# A minibinder against a PrcB C-terminal domain-containing protein

Target, a PrcB C-terminal domain-containing protein from Eubacteriales: MTAVLGALLLTGCGLLSKENVKLRDLDFTVLSEEKIPEELKTVIAEKGTEPFQLTYSDNQNLYISIGYGEQKTGGYSIAVDALYLTDNAIHVSTSLLGSDITGQKEGAGKPSTPYIVLKTELLDKTVLYD

Starting minibinder, 91 residues: QRLYADPESADTLVRLAELATTPRDFARRVREEFPDASVRLLRLDDPSGRVRFTLRVYRDGRLLFIFERDGTTLTFTRADGSTFVMTSRIR

The two are predicted to dock like this:
Amino acid sequence: MTAVLGALLLTGCGLLSKENVKLRDLDFTVLSEEKIPEELKTVIAEKGTEPFQLTYSDNQNLYISIGYGEQKTGGYSIAVDALYLTDNAIHVSTSLLGSDITGQKEGAGKPSTPYIVLKTELLDKTVLYD
Amino acid sequence: QRLYADPESADTLVRLAELATTPRDFARRVREEFPDASVRLLRLDDPSGRVRFTLRVYRDGRLLFIFERDGTTLTFTRADGSTFVMTSRIR
């Protein structure tokens, strides 16, 4: 069993086809609000409280944005678990990480709409959200 | 500010849309045809598999034209508001 197959033994679908083989990780920047392109920022605002997955590109960069929709409190963060290239796709994976409401007064939290924007190289590939 | 009014250019845009396979491939083909323009592609990922994207083309910060895909319908809109509609298989 190869190291790739060994890494996938925990799932029933660990023997995926070779076209799903990771070629490389992609470098990326997590953007602060003031760095987000205005057209993308406008579309994110229009999503309101809804979860979303979308991409935006210009001549230079690909932007990937993932929103988790409305959460009951603040205090969440978003981790980028993976961003990598295969023969036919860019794969992105994120996780919504913990609220700090444990140890806070119940009335301290306000609803939030956590989202993230990644900037990465412009590639002629479909983005898949794992 | 002036959009393509040349009939040959309109035929070119339709051909680019017909040749393209994915929204990113479409944006790349448009970029090659308009090397002095900024091509901006927005794609919404839809769990139902419905294809939805918007491709905006700018020159010197001014909008030249927009392609909008929703389902199988691709709409082209010029800055003067004129439009045409075609069926697209871009996925």
């Amino acid at each position: 069993m190869t190291a790739v197959l060994g890494a996938l033994l925990l799932t029933g679908c660990g023997l995926l086809s070779k076209e799903n083989v990771k070629l490389r990780d992609l470098d990326f920047t997590v953007l602060s609000e003031e760095k987000i392109p205005e057209e993308l920022k406008t579309v994110i605002a229009e999503k309101g409280t809804e979860p979303f997955q979308l991409t935006y590109s210009d001549n230079q960069n690909l932007y990937i944005s993932i929103g988790y929709g409305e959460q009951k409190t603040g205090g969440y963060s978003i981790a980028v678990d993976a961003l990598y290239l295969t023969d036919n796709a860019i794969h992105v994976s994120t996780s919504l990480l913990g609220s700090d409401i444990t140890g806070q007064k119940e009335g301290a939290g306000k609803p939030s709409t956590p989202y993230i924007v990644l900037k990465t190289e412009l590639l002629d590939k479909t983005v898949l959200y794992d | 500010q002036r959009l393509y009014a040349d009939p040959e250019s309109a035929d070119t845009l339709v051909r680019l849309a017909e040749l393209a396979t994915t929204p990113r491939d479409f944006a790349r083909r448009v970029r090659e045809e308009f090397p002095d323009a900024s091509v901006r592609l927005l794609r919404l990922d839809d769990p139902s598999g419905r294809v939805r994207f918007t491709l905006r083309v700018y020159r010197d910060g001014r909008l030249l034209f927009i392609f909008e895909r929703d389902g199988t319908t691709l709409t082209f809109t010029r800055a003067d508001g004129s439009t045409f509609v075609m069926t697209s298989r871009i996925r």

The site centred on the target strand from Q53 to S57, which paired with binder strand 1 through backbone hydrogen bonds. Beside it, a target helix carrying E39, V43 and K47 faced binder strands 1 and 2, while the target loops around N59 and D124 met binder helix 2. All structures and binding changes here were computed by a model, and none was measured.

## The binder strands

Round 1 made the replacement Y58P in binder strand 2, and predicted binding was greatly reduced. The tyrosine had only grazed target E39, and the variant could not be placed reliably on the target. Proline lacks an amide hydrogen and restricts the backbone, so damage to the binder's sheet seemed likelier than loss of an important contact.

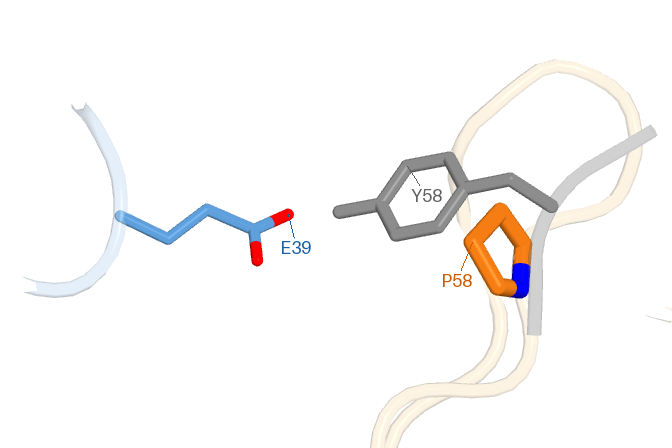
Binder Y58P near target E39, with the old side chain gray, the new one orange and target residues blue. The close-ups each come from a single predicted structure, whose polar contacts are dashed; the discussion ignores those that don't recur across predictions.

In round 2, L41T in strand 1 left predicted binding essentially unchanged. Threonine kept the backbone pairing with target S57 and added a side-chain hydrogen bond to it, while binder R24 switched hydrogen-bond partners. The extra bond brought no net benefit, and leucine stayed.

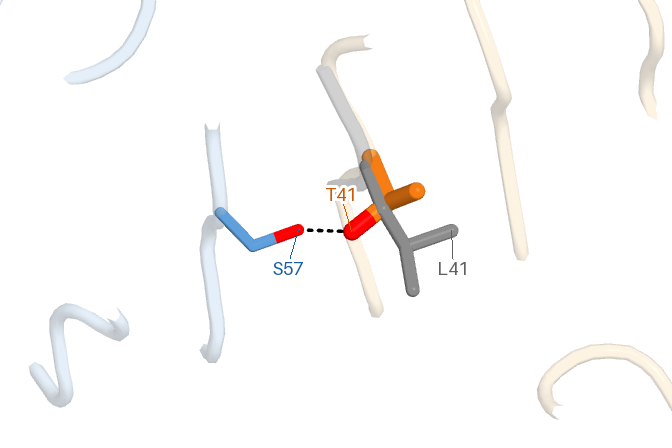
Binder L41T beside target S57.

L42Y, at the next position, ranked lower in round 3. Leucine had rested against target V43 and Y56, between the helix and the strand. The tyrosine variant had no dependable bound model, so crowding by the larger ring was only a possible explanation.

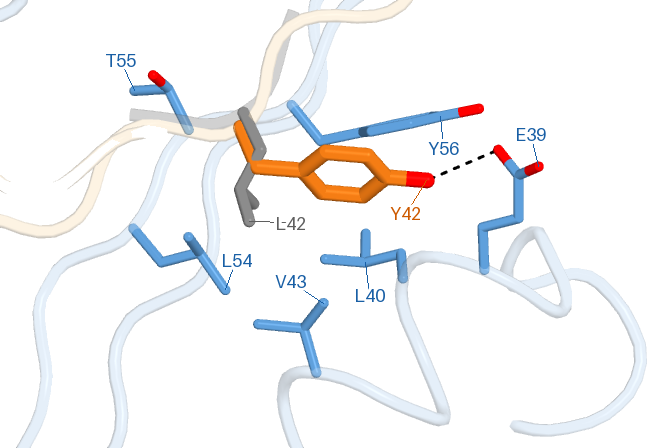
Binder L42Y among target residues including V43, L54 and Y56.

Round 4 tested R40W in strand 1, and predicted affinity decreased sharply. Arginine had lain against target Y56 and D58, where its flexible, positive side chain plausibly suited both an aromatic ring and an acid. Rigid, bulky tryptophan may have fitted poorly, but its placement was too uncertain to tell.

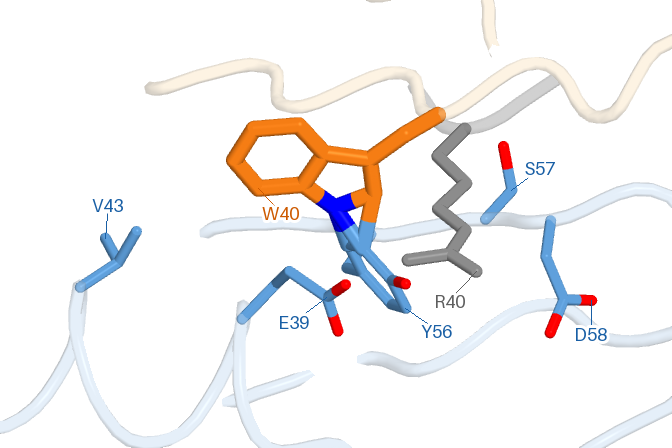
Binder R40W with target Y56, D58 and their neighbours.

With V39D, also in strand 1, the modelled interface deteriorated severely in round 5. Valine had bonded to target N59 through its backbone, which aspartate could in principle also do, yet no trustworthy complex emerged. A charged residue that forms strands poorly may have unsettled the binder itself. The starting design remained the running best.

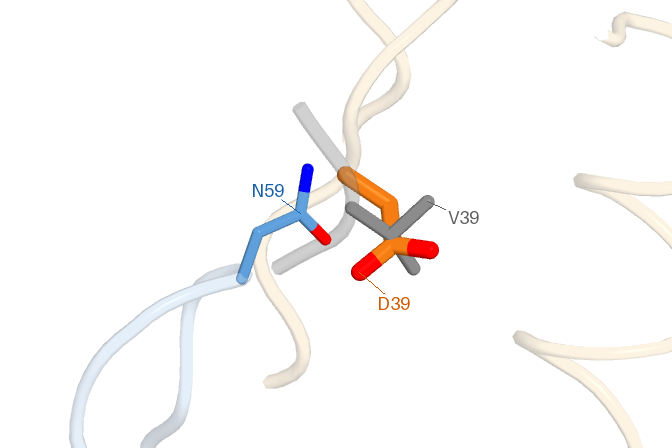
Binder V39D near target N59.

Round 6 introduced L44E in strand 1, and predicted binding was greatly improved. Glutamate preserved leucine's packing against target L54 and added a salt bridge to target K47. That charge pair probably explained the gain, which came even though binder D45 lost its packing against target Q53 and Y129. This variant became the running best.

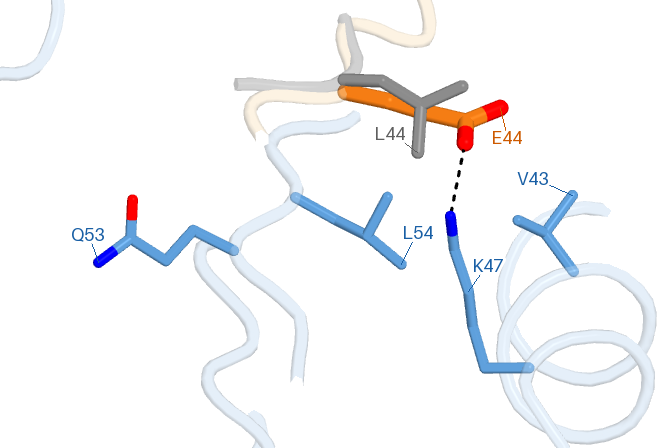
Binder L44E with target V43, K47, Q53 and L54.

## Around the target's N59 loop

R31Y in binder helix 2 ranked lower than the running best in round 7. Tyrosine still touched target N59 and hydrogen-bonded to it, but arginine's bond to the backbone of target D58 was gone. Arginine's reach and multiple donor groups appeared to suit this loop better.

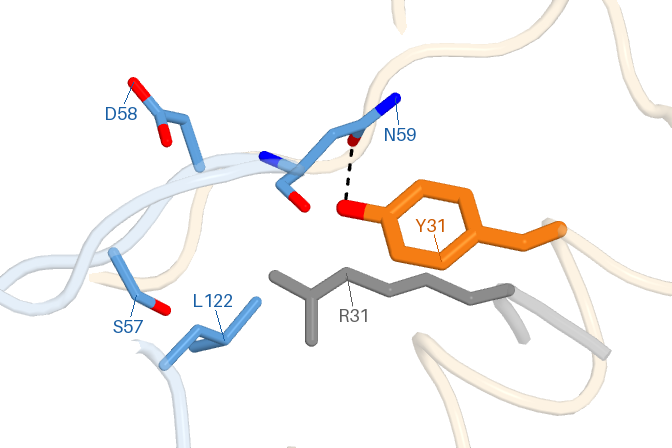
Binder R31Y with target S57, D58, N59 and L122.

Round 8 returned to strand 1 with V39S, which reduced predicted binding. The backbone bond to target N59 survived, but binder R31 lost its bond to target D58, and binder R24 its packing against target K125. Taken with V39D, this suggested that a hydrophobic, branched valine helped hold the binder in shape.

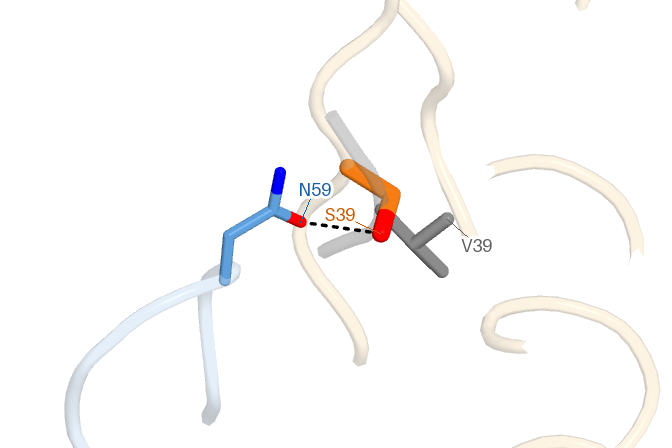
Binder V39S beside target N59.

## Either side of the paired strands

Predicted affinity decreased with L42A in round 9. Where leucine had nestled against target V43 and Y56, alanine only brushed them and target T55. A methyl group was probably too small to cover this hydrophobic patch.

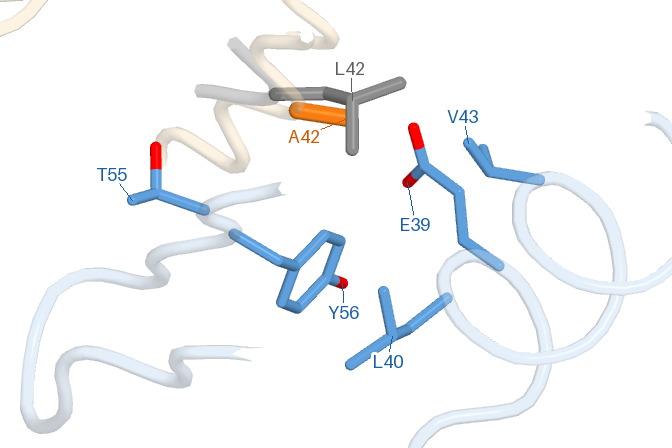
Binder L42A facing target residues including V43, T55 and Y56.

In round 10, R28H in helix 2 ranked about level with the running best and was not kept. Arginine's salt bridge to target D124 gave way to simple packing by histidine, which implied that the bridge contributed little.

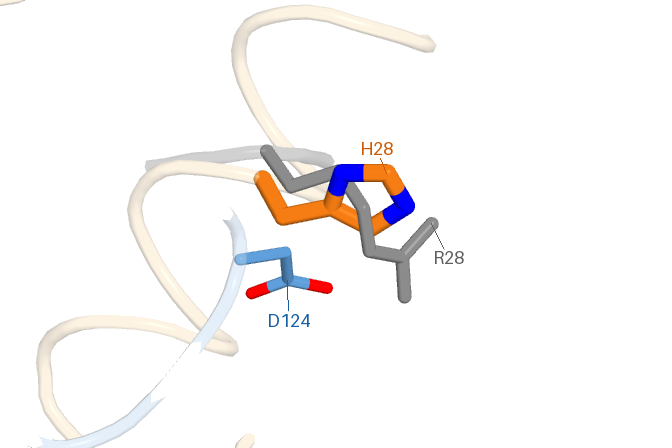
Binder R28H next to target D124.

Round 11 repeated L42Y, now on the design carrying E44, and predicted binding was strongly reduced. This time tyrosine was modelled against target V43 and Y56, the same partners as leucine, so the contacts did not explain the loss. With alanine also ranking lower, the position seemed to prefer a medium-sized aliphatic side chain.

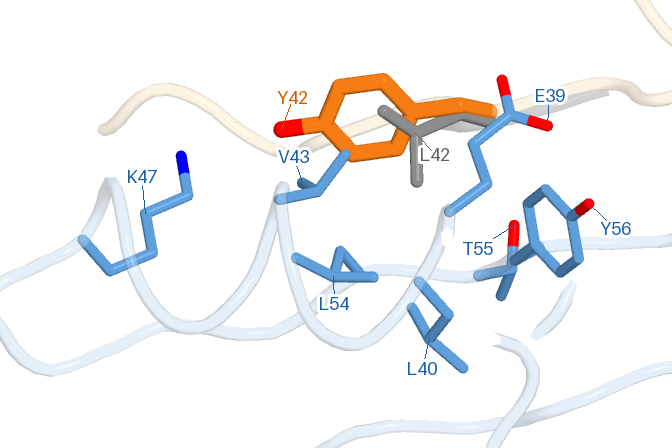
Binder L42Y with target V43, K47, Y56 and nearby residues.

R52Q in strand 2 made no appreciable difference to predicted affinity in round 12. Arginine had sat near the like charge of target K47, whereas glutamine made no lasting target contact. Any repulsion relieved was apparently minor, and binder R52 was retained.

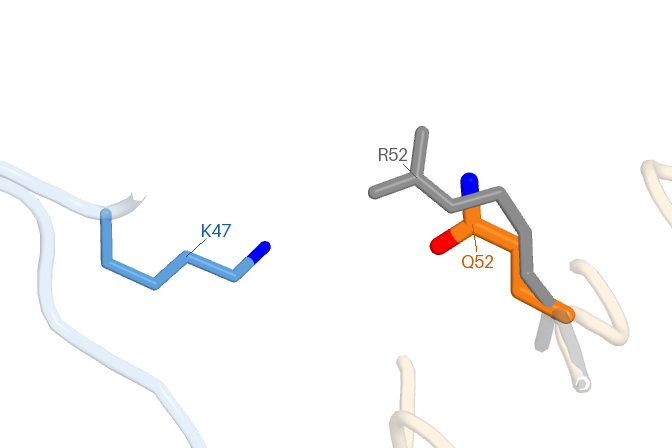
Binder R52Q near target K47.

The modelled interface deteriorated with E44M in round 13. Methionine lay against target K47 and L54 but could not form glutamate's salt bridge, and new contacts from binder D25 and D45 did not compensate. As with the original leucine, hydrophobic packing alone appeared to be worth less than packing plus a complementary charge.

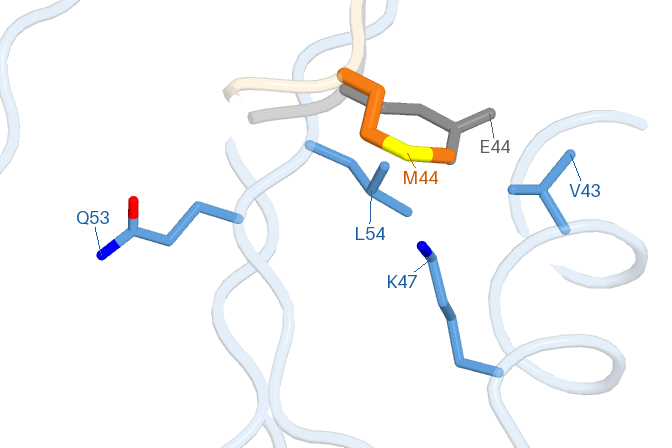
Binder E44M with target V43, K47, Q53 and L54.

Round 14 reversed a charge in helix 2 with R28E, and the variant ranked lower. Glutamate still touched target D124, but the salt bridge had become a meeting of two acids. Since histidine had been tolerated without the bridge, repulsion was the likelier cause. The running best still carried only L44E.

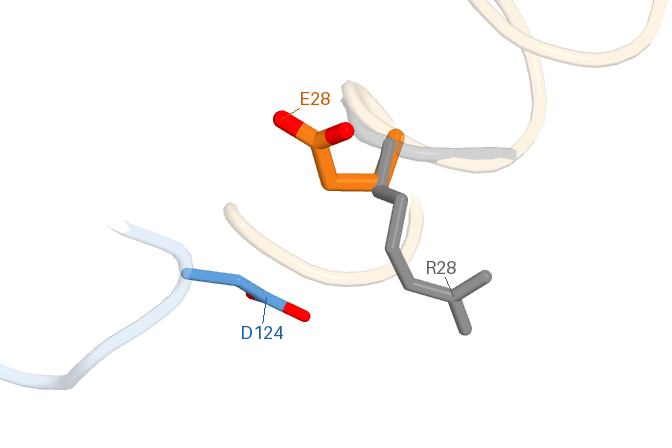
Binder R28E beside target D124.

## Near target T55 and T126

Round 15 placed R43E in strand 1, and predicted affinity increased. The backbone pairing with target T55 held, and glutamate added a side-chain hydrogen bond to the same residue. Binder D45 regained its packing against target Q53 and Y129, while binder R40 lost contact with target D58. The new bond may have helped, though it came and went in later models, so a change in how the strand sat was also plausible. R43E joined the running best.

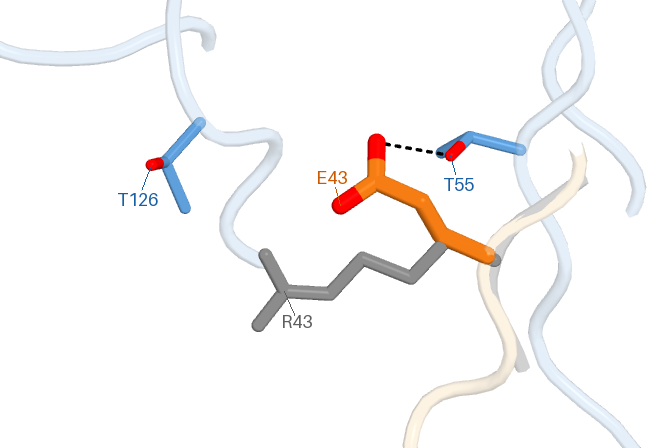
Binder R43E with target T55 and T126.

In round 16, R24E in helix 2 improved predicted binding. Like arginine, glutamate lay against target D124, K125 and T126 and hydrogen-bonded to T126, but it lacked the bond to the K125 backbone. The contacts alone therefore did not account for the gain. A negative charge near target K125 may have been favourable, although no salt bridge appeared. R24E was carried forward with R43E and L44E.

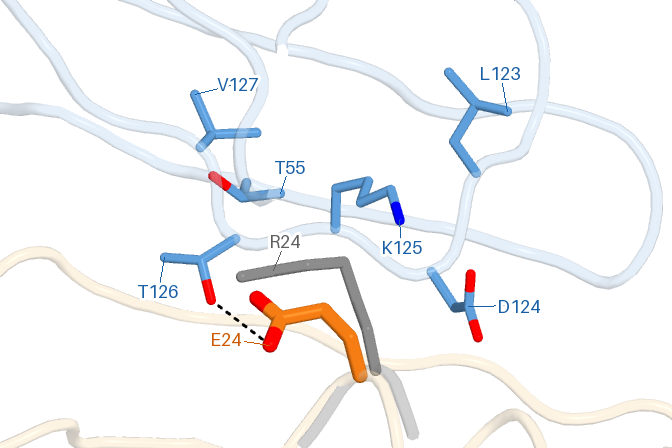
Binder R24E against the target segment containing D124, K125 and T126.

## The flanks of the site

E44Q ranked lower in round 17. Glutamine kept the packing against target L54 and hydrogen-bonded to target K47 in place of the salt bridge. Because glutamine is nearly the same shape as glutamate, this was the clearest sign that the charge itself mattered, and E44 stayed.

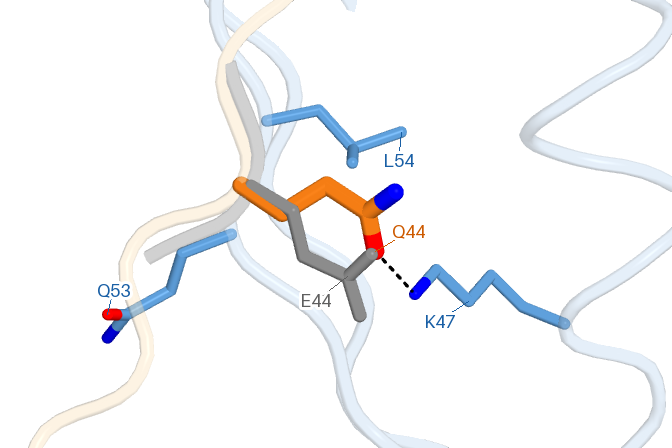
Binder E44Q with target K47, Q53 and L54.

Round 18 tried R28K, with predicted binding about unchanged. In the running best, arginine now simply rested against target D124, and lysine did likewise. The position again looked tolerant of a non-acidic replacement, and arginine was left in place.

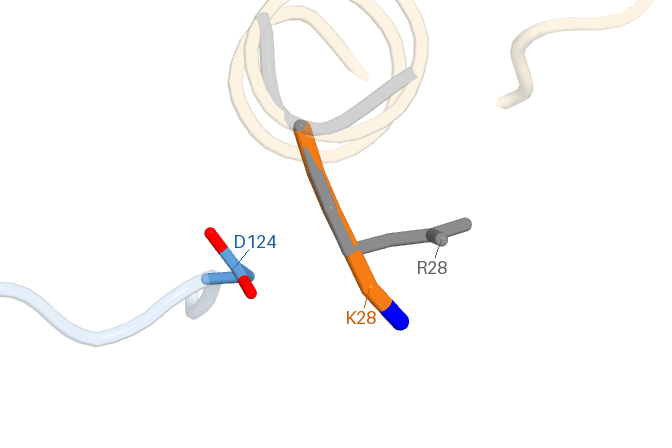
Binder R28K next to target D124.

Predicted affinity held roughly steady in round 19 with D45G, in the loop after strand 1. Glycine gave up the packing against target Y129 but maintained the backbone pairing with target Q53, suggesting that the side chain added little. The replacement was not adopted.

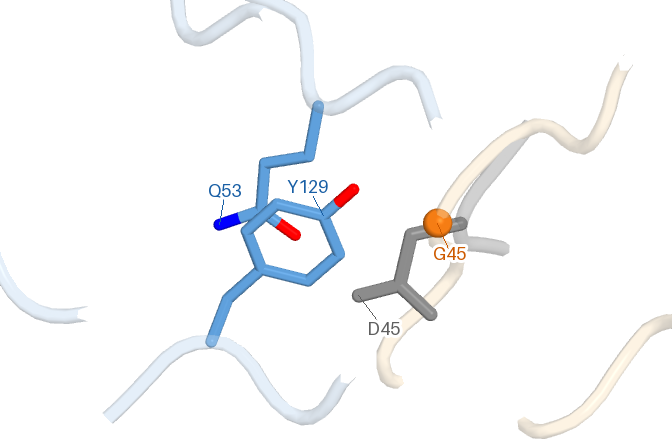
Binder D45G with target Q53 and Y129.

## The whole interface

The best design overall combined R24E, R43E and L44E. It ranked far higher than the start, and its interface was predicted with confidence.

Final sequence: QRLYADPESADTLVRLAELATTPEDFARRVREEFPDASVRLLEEDDPSGRVRFTLRVYRDGRLLFIFERDGTTLTFTRADGSTFVMTSRIR

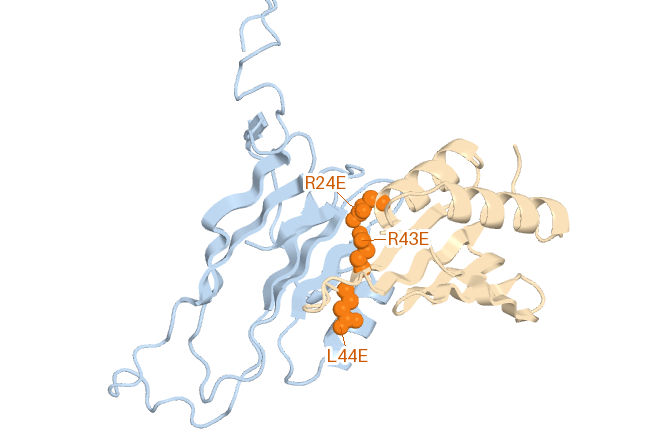
The final complex, with the target pale blue, the binder pale orange and the side chains changed by R24E, R43E and L44E as orange spheres.

The predictions favoured a binder strand whose backbone paired with target S57, T55 and Q53 through binder positions 41, 43 and 45. Along it, they preferred glutamate at 44 to reach target K47, leucine at 42 against target V43 and Y56, arginine at 40 against target Y56, and glutamate at 43 beside target T55. Valine was preferred at 39, probably for structural support. In helix 2, they favoured glutamate at 24 near target K125 and T126, and arginine at 31 for the target's N59 loop. Binder positions 28, 41, 45 and 52 allowed some variation.

On the same predictions, the choices to avoid in the binder were an uncharged residue at 44, a tiny or aromatic one at 42, a small polar or acidic one at 39, tryptophan at 40, tyrosine at 31, an acid at 28 opposite target D124, and proline at 58 within strand 2.